# Mutations in a nanobody designed against DsrE

The target was the sulfur reduction protein DsrE from the TACK group, possibly a single domain of it: MATLKVVIKLLLGPYTFEHSEVAVKIAEKALERGAEVILFLYMDGVHCVKKGQKPREFANIEEKIAQLACRGVKVVACMRCATARGYSLEDVVEGSSFEPLHYFAEHVKSADVVITIGK

The starting binder was a 119-residue nanobody (VHH): QVKLEESGGGLVQAGRSLRLSCAASEHLSSFLTMGWFRQAPGKERESVAVILIKSGVTSYADSVKGRFTISRDNAKKTLYLQMNSLKPEDTAVYYCAALEPGSTKFDSWGQGTQVTVSS

Backbone model:
């Protein structure tokens, strides 16, 4: 039985709209079904993995993504997007990687399902 | 080649405790995530508990939350699972597994240790 490969591209940051919460929920459901899951954080989506988030009235997206990474979700931030916003790897959730755009393109070519959230 | 070896399984009465150990042939820091999985007869293998090696962030299956605790000792190259308040439903072969940085699946597995919980 072939493992389903799901690529989720998230373009918007946390706490303004529900986009990051939706992306997390989709990743969780895909994992429950045994899928291989890659979460690409693009544009302002890279803020979702910033360390030190302390929302008072929202579910903490940093914590949710850390739990996804712990469960085997590949968490990837666009290198140009993250660097432009002043992030280095020490600033983000353990297990996150910074990758160029062609890394995303290669995984899209091999994915069974591609979901873009935020445009 | 990474080698993982489980120990500590056995037959135990419901309500009692067991502690599983997993000895790794490498420093645990060479892995992103390690975890315990289990497989009961006639069922698919399921995740029980996982831990991000560097940060210590954990994730547990709902069925074991509050009863099981995953931990690691980097100096001893050992992963642990403390299993309290055991139930007959916990009967399974328990496997230690490791996820390398950059991988989307757990690729290193032990041979398993049998845990049997009698009522």
């Amino acid at each position: 039985m072939a493992t389903l490969k799901v690529v989720i591209k998230l373009l918007l940051g946390p706490y303004t709209f529900e986009h990051s919460e939706v992306a997390v929920k989709i990743a969780e459901k895909a994992l429950e079904r045994g899928a291989e899951v890659i979460l690409f954080l693009y544009m302002d989506g890279v803020h979702c993995v910033k360390k030190g988030q302390k929302p008072r009235e929202f579910a903490n997206i940093e914590e949710k993504i850390a739990q996804l990474a712990c469960r085997g979700v590949k968490v990837v931030a666009c290198m140009r997007c993250a660097t432009a916003r002043g992030y280095s790897l020490e600033d983000v959730v353990e297990g996150s990687s910074f990758e160029p755009l062609h890394y995303f393109a290669e995984h899209v070519k091999s994915a069974d399902v591609v979901i873009t959230i935020g445009k | 080649q990474v080698k993982l070896e489980e120990s500590g399984g056995g037959l135990v009465q419901a309500g009692r405790s067991l502690r599983l150990s997993c000895a790794a042939s490498e420093h645990l820091s060479s892995f992103l995530t390690m975890g315990w999985f289990r497989q009961a007869p006639g069922k698919e293998r399921e995740s029980v508990a996982v831990i991000l090696i560097k940060s210590g962030v954990t994730s547990y299956a709902d069925s074991v939350k509050g009863r099981f605790t995953i931990s690691r000792d980097n100096a001893k190259k050992t992963l642990y699972l403390q299993m309290n308040s055991l139930k007959p439903e916990d009967t399974a072969v328990y496997y230690c597994a490791a996820l390398e940085p950059g991988s989307t699946k757990f690729d290193s597995w032990g041979q398993g240790t049998q845990v049997t919980v009698s009522s």

The site spanned a target helix carrying Ala66, Gln67, Cys70 and Arg71, a loop carrying Glu94 and Gly95, and strands carrying Glu36 and Lys74. The nanobody's CDR1 and CDR2 faced the helix and loop, while CDR3 reached the strands. Numbering is sequential along each chain and follows no antibody scheme.

All structures and outcomes described here were computed, and none was measured. Each trial mutated the nanobody and was compared with the parent, the best design up to that point.

## Trial 1: threonine 33 to tryptophan and valine 50 to phenylalanine

Thr33 in CDR1 rested against the target's Cys70, and Val50 in CDR2 against Cys70 and Arg71. The double mutant was a poorer predicted binder and could not be placed reliably on the target. Two aromatic rings may have crowded the helix, although their effects were not separated.

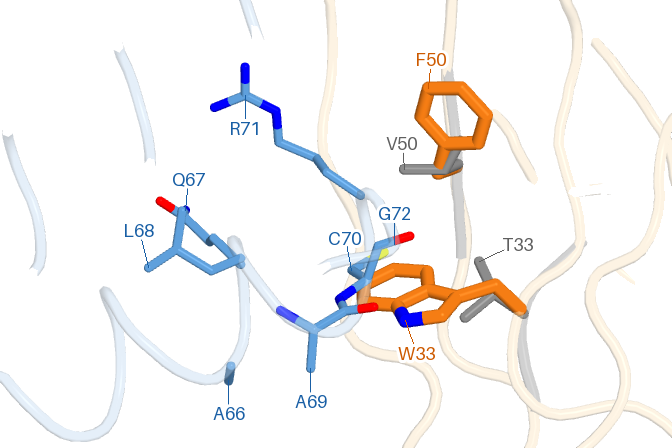
Threonine 33 to tryptophan and valine 50 to phenylalanine, overlaid on the parent's pose near target Cys70 and Arg71, with old side chains gray, new ones orange and target residues blue. Each close-up shows one of several predicted models, with close polar atoms joined by dashes; the discussion ignores those that don't recur across predictions.

## Trial 2: leucine 52 to isoleucine

Leu52 in CDR2 lay against the target's Cys70 and Glu94, bridging helix and loop. Isoleucine gave a poorer predicted binder whose position was uncertain. The two residues are equal in size, but isoleucine branches closer to the backbone, which suggested that shape mattered here.

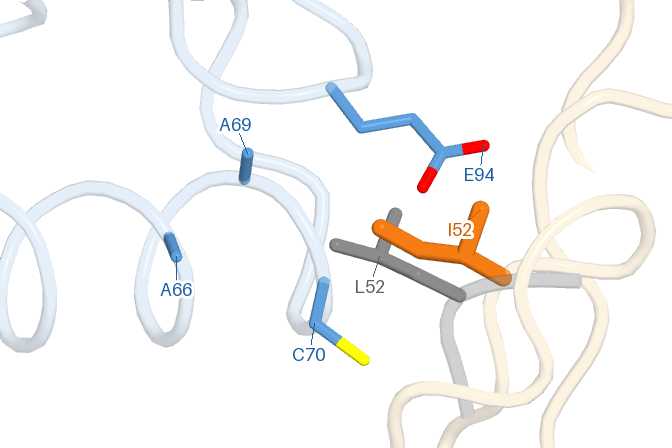
Leucine 52 to isoleucine, with target Ala66, Ala69, Cys70 and Glu94.

## Trial 3: valine 57 to tyrosine

Val57 in CDR2 touched the target's Ala66. With tyrosine in its place, the nanobody was a poorer predicted binder. No dependable model of the complex emerged, so contacts could not explain why the ring was unfavorable in this parent.

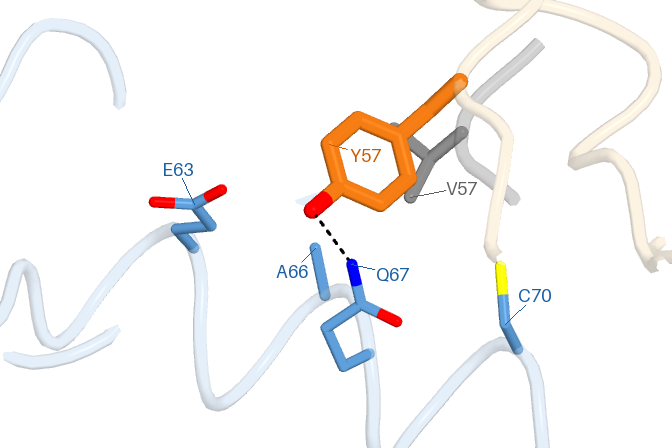
Valine 57 to tyrosine, with target Glu63, Ala66, Gln67 and Cys70.

## Trial 4: threonine 33 to tryptophan

Thr33, which contacted the target's Cys70, was now mutated alone. The result was a poorer predicted binder with no settled orientation. Tryptophan was probably too large for the space beside the helix, and could by itself have accounted for the outcome of trial 1.

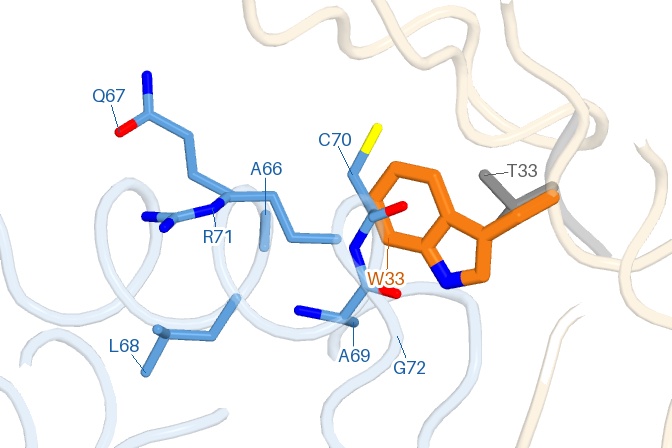
Threonine 33 to tryptophan, overlaid on the parent's pose near target Ala69, Cys70 and Arg71.

## Trial 5: leucine 52 to arginine

Leu52 supplied a nonpolar surface between the target's Cys70 and Glu94. The arginine variant was a poorer predicted binder, and its placement was unreliable. Arginine can pair with glutamate, but a long, charged chain apparently could not substitute for leucine's compact fit.

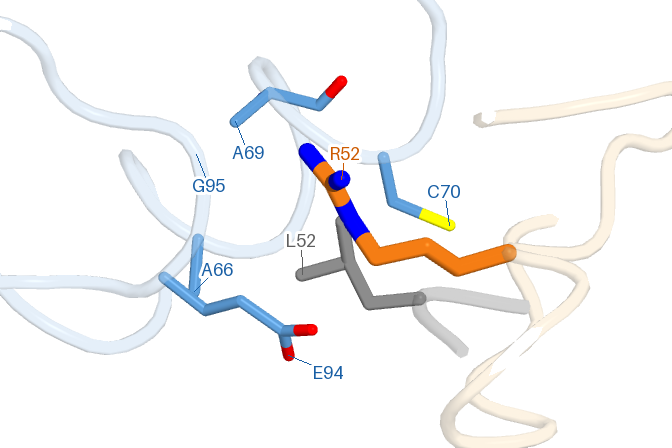
Leucine 52 to arginine, with target Cys70, Glu94 and Gly95.

## Trial 6: valine 57 to threonine and serine 103 to asparagine

Val57 met the target's Ala66, whereas Ser103 in CDR3 had no persistent target contact. Together the mutations made a poorer predicted binder with an unresolved binding mode. A hydroxyl may suit alanine's methyl group less well than valine does, but an effect of Asn103 on CDR3 could not be excluded.

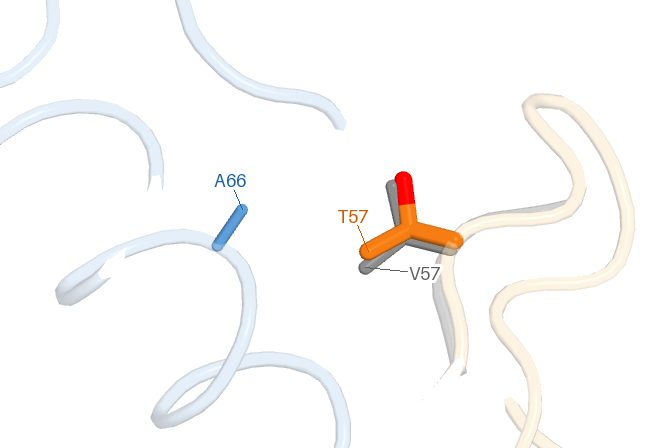
Valine 57 to threonine, with target Ala66.

## Trial 7: threonine 33 to tryptophan and leucine 52 to phenylalanine

Thr33 and Leu52 both touched the target's Cys70, and Leu52 also reached Glu94. This combination was a poorer predicted binder and lacked a trustworthy position on the target. Because Trp33 was unfavorable alone, little could be concluded about Phe52.

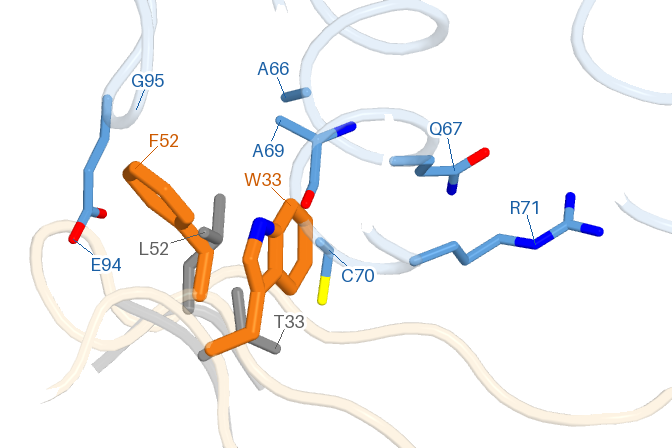
Threonine 33 to tryptophan and leucine 52 to phenylalanine, overlaid on the parent's pose near target Cys70 and Glu94.

## Trial 8: serine 59 to tyrosine

Ser59 in CDR2 sat against the target's Arg71. Tyrosine produced a better predicted binder, which became the parent. Tyr59 kept the Arg71 contact, and its ring probably offered the long arginine side chain a broader surface. Elsewhere, the backbone of nanobody Thr58 gained a hydrogen bond to target Gln67, and Thr104 reached target Ile38, while Val57 eased away from Ala66.

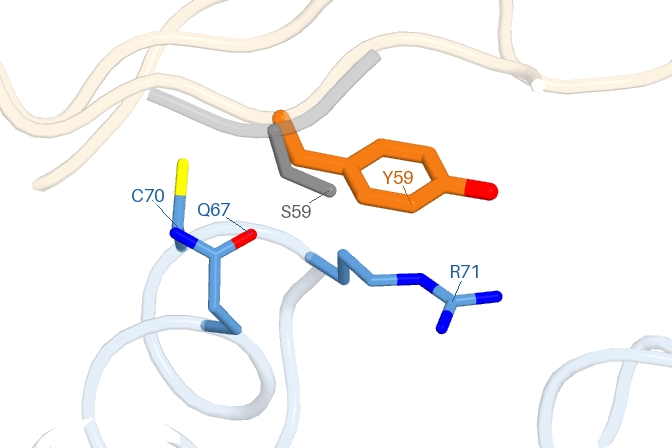
Serine 59 to tyrosine, with target Gln67, Cys70 and Arg71.

## Trial 9: leucine 32 to phenylalanine and tyrosine 59 to aspartate

Leu32 in CDR1 covered the target's Gly95, and Tyr59 lay along Arg71. The double mutant was a far poorer predicted binder and could not be positioned with confidence. Aspartate's charge complements arginine, but losing the ring may have cost more; added bulk at position 32 could also have been responsible.

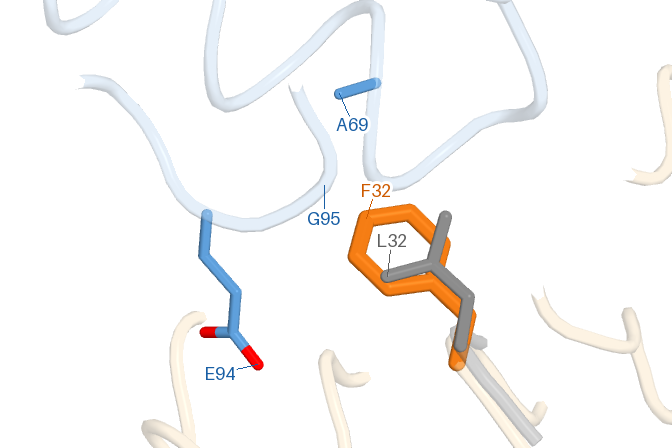
Leucine 32 to phenylalanine, with target Ala69, Glu94 and Gly95.

## Trial 10: serine 55 to asparagine

Ser55 in CDR2 hydrogen-bonded to the target's Glu94 through both its backbone and its side chain. Despite the modest change, the variant was a far poorer predicted binder, with no reliable bound arrangement. Asparagine also donates hydrogen bonds, but its longer side chain probably could not reproduce serine's close geometry.

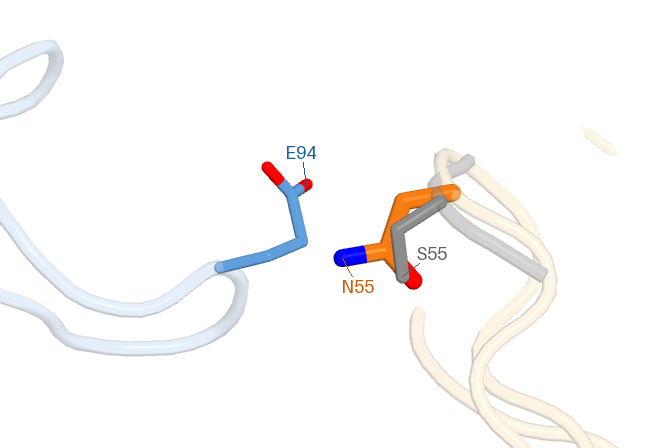
Serine 55 to asparagine, with target Glu94.

## Trial 11: leucine 52 to histidine

Leu52 still contacted the target's Cys70 and Glu94. Histidine yielded a far poorer predicted binder, and the structure of the complex remained in doubt. A flat, polar ring seemed ill suited to the space that leucine filled.

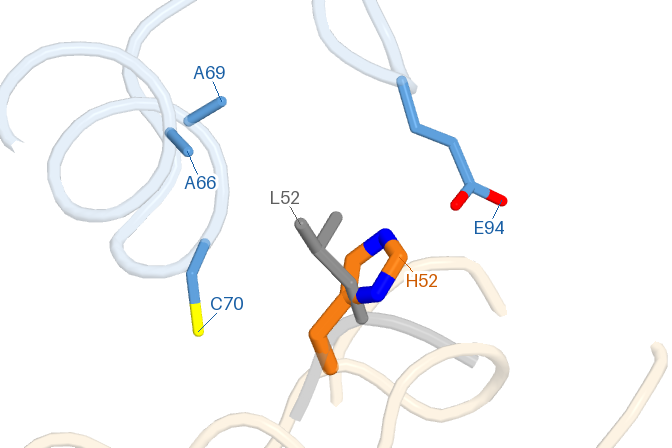
Leucine 52 to histidine, with target Ala66, Ala69, Cys70 and Glu94.

## Trial 12: valine 50 to leucine and valine 57 to tyrosine

Val50 contacted the target's Cys70 and Arg71, while Val57 only grazed Ala66, Gln67 and Cys70. The pair gave a better predicted binder and was carried forward. Leu50 retained valine's partners, and Tyr57 settled against Ala66. Nanobody Leu32 gained contact with Glu94, and Thr104 lost contact with Ile38.

The larger side chains may have covered the helix more fully, but neither could be credited alone. Tyr57 had been unfavorable in trial 3, so its effect may have depended on Leu50, Tyr59 or both.

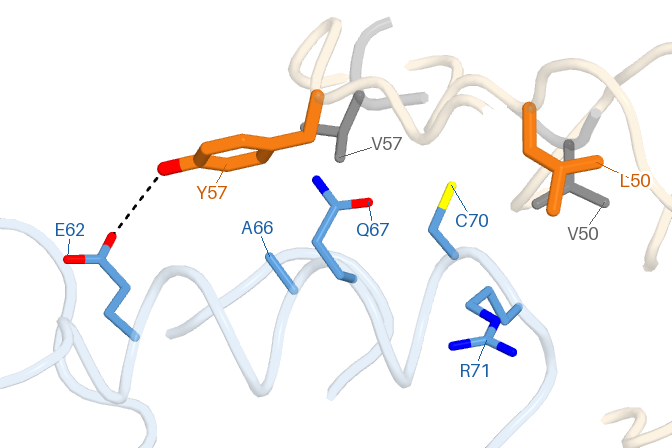
Valine 50 to leucine and valine 57 to tyrosine, with target Ala66, Gln67, Cys70 and Arg71.

## Trial 13: leucine 99 to phenylalanine

Leu99 in CDR3 made only glancing contact with the target's Ala69, Cys70 and Gly72. The phenylalanine variant was a better predicted binder and replaced the parent. Its ring lay against Gly72 and Lys74, where glycine's lack of a side chain and lysine's hydrocarbon stem plausibly suited a flat group.

CDR3 also engaged the target's strands more fully: the Pro101 backbone hydrogen-bonded to Lys74, Thr104 regained Ile38, and Lys105 touched Glu36. In CDR1, Leu32 lost its packing against Glu94, as did Thr33 against Cys70.

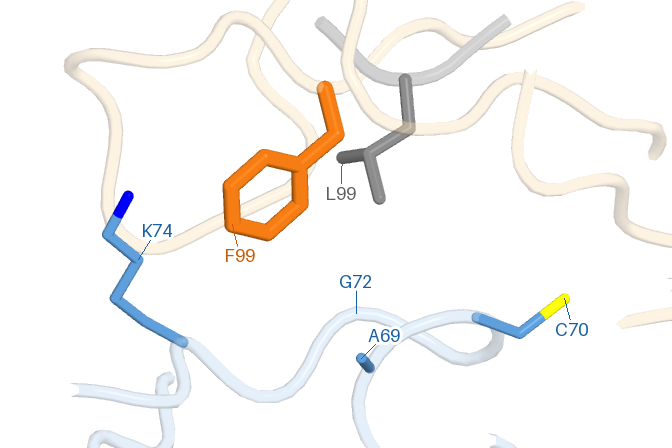
Leucine 99 to phenylalanine, with target Ala69, Cys70, Gly72 and Lys74.

## Trial 14: threonine 33 to isoleucine and tyrosine 59 to histidine

In this parent, Thr33 hydrogen-bonded to the backbone of the target's Cys70, and Tyr59 leaned on Gln67 and Arg71. Mutating both gave a far poorer predicted binder of uncertain orientation. Isoleucine has no hydroxyl to make that bond, and histidine has a smaller ring than tyrosine; either could have contributed.

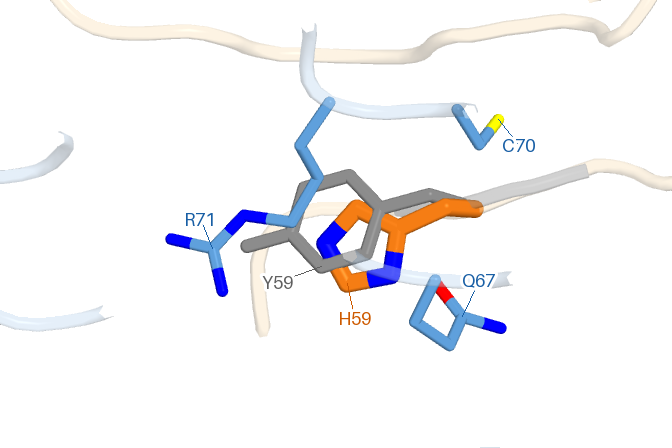
Tyrosine 59 to histidine, overlaid on the parent's pose near target Gln67, Cys70 and Arg71.

## Trial 15: threonine 33 to serine

Thr33 directed its hydroxyl toward the backbone of the target's Cys70. The serine variant was a comparable predicted binder, and the parent was retained. Ser33 preserved the hydrogen bond, and nanobody Leu52 additionally touched Ala69. The hydroxyl therefore seemed to matter more than threonine's methyl group.

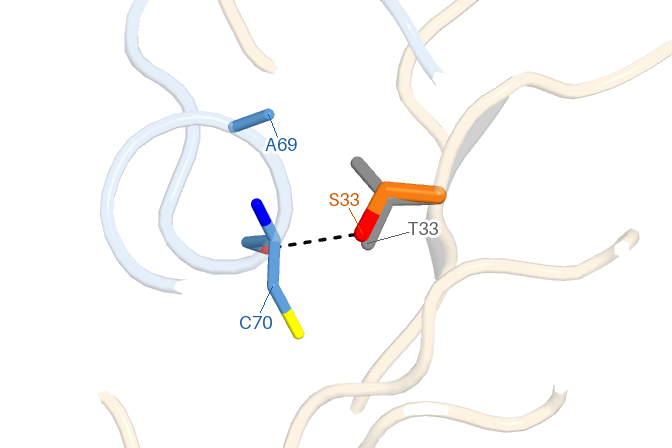
Threonine 33 to serine, with target Ala69 and Cys70.

## Trial 16: lysine 54 to arginine

Lys54 in CDR2 lay against the target's Glu94 and hydrogen-bonded to it through the nanobody backbone. Arginine left predicted binding essentially unchanged and was not adopted. The same contacts persisted, probably because a backbone bond depends little on which long, basic side chain is attached.

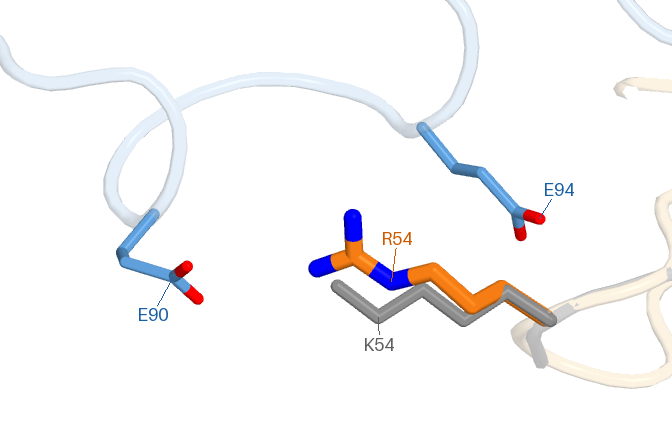
Lysine 54 to arginine, with target Glu90 and Glu94.

## Trial 17: leucine 52 to histidine

Leu52, between the target's Cys70 and Glu94, was mutated in a parent now carrying Leu50, Tyr57 and Phe99. The variant was a poorer predicted binder. His52 kept leucine's partners, but its neighbors rearranged. Lys54 exchanged its backbone bond to Glu94 for a salt bridge, Thr33 packed against Cys70 instead of hydrogen-bonding to it, and Leu32 left Gly95. The salt bridge apparently did not compensate for these losses.

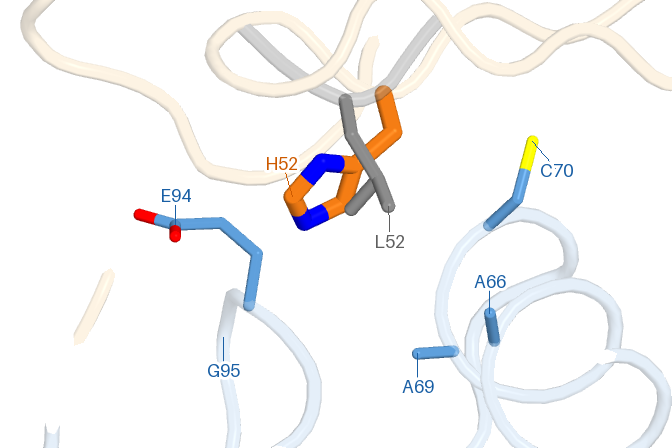
Leucine 52 to histidine, with target Cys70, Glu94 and Gly95.

## Trial 18: threonine 33 to serine and leucine 52 to histidine

Thr33 was bonded to the backbone of the target's Cys70, and Leu52 touched Cys70 and Glu94. A poorer predicted binder resulted. Ser33 kept its bond, while His52 contacted Ala69, Cys70 and Glu94 and hydrogen-bonded to the Glu94 backbone. However, nanobody Lys54 and Ser55 lost their backbone bonds to Glu94, and Leu32 again left Gly95. Since Ser33 alone was neutral, histidine was the likelier cause, apparently by disturbing the grip on the target loop.

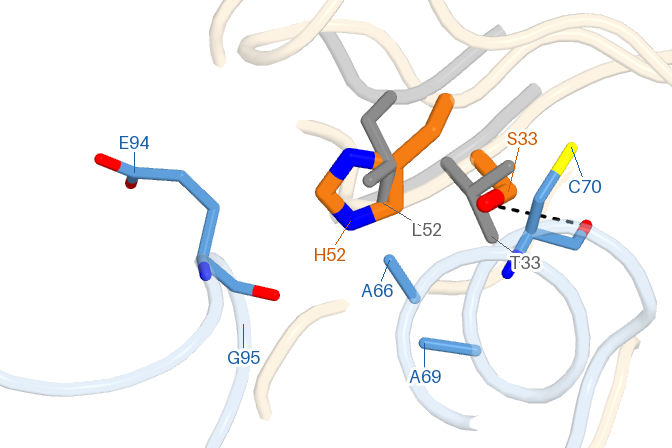
Threonine 33 to serine and leucine 52 to histidine, with target Ala69, Cys70, Glu94 and Gly95.

## The resulting design

The best design came from trial 13 and differed from the start at Leu50, Tyr57, Tyr59 and Phe99. It was a far better predicted binder than the starting nanobody, with a confidently modelled interface.

Its sequence was: QVKLEESGGGLVQAGRSLRLSCAASEHLSSFLTMGWFRQAPGKERESVALILIKSGYTYYADSVKGRFTISRDNAKKTLYLQMNSLKPEDTAVYYCAAFEPGSTKFDSWGQGTQVTVSS

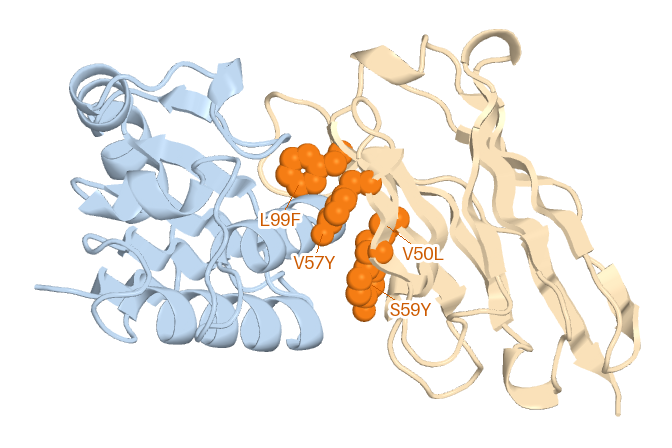
The final complex, with the target pale blue, the nanobody pale orange and the side chains that differ from the start as orange spheres.

## What the predictions favored against DsrE

Along the target helix, the predictions favored broad nonpolar and aromatic coverage. Nanobody Tyr59 lay against Gln67 and Arg71, Leu50 against Cys70 and Arg71, and Tyr57 against Ala66 and Gln67; the latter two helped only as a pair in the trials made. In CDR3, they favored phenylalanine at position 99, over target Gly72 and Lys74. Nanobody Pro101, Thr104, Lys105 and Phe106 extended the interface across target Glu36, Ile38, Arg71, Gly72 and Lys74, but were never varied.

Around the target's Cys70 and Glu94, precise fit appeared more important than added size. The predictions favored a small hydroxyl-bearing residue at nanobody position 33, leucine at 52 and serine at 55, with intact backbone bonds from positions 54 and 55 to Glu94. Lysine and arginine served about equally at 54, and Leu32 covered target Gly95.

The mutations to avoid were tryptophan at 33; isoleucine, arginine or histidine at 52; and asparagine at 55. Replacing Tyr59 with aspartate or histidine was also disfavored, although each was tested only alongside another mutation.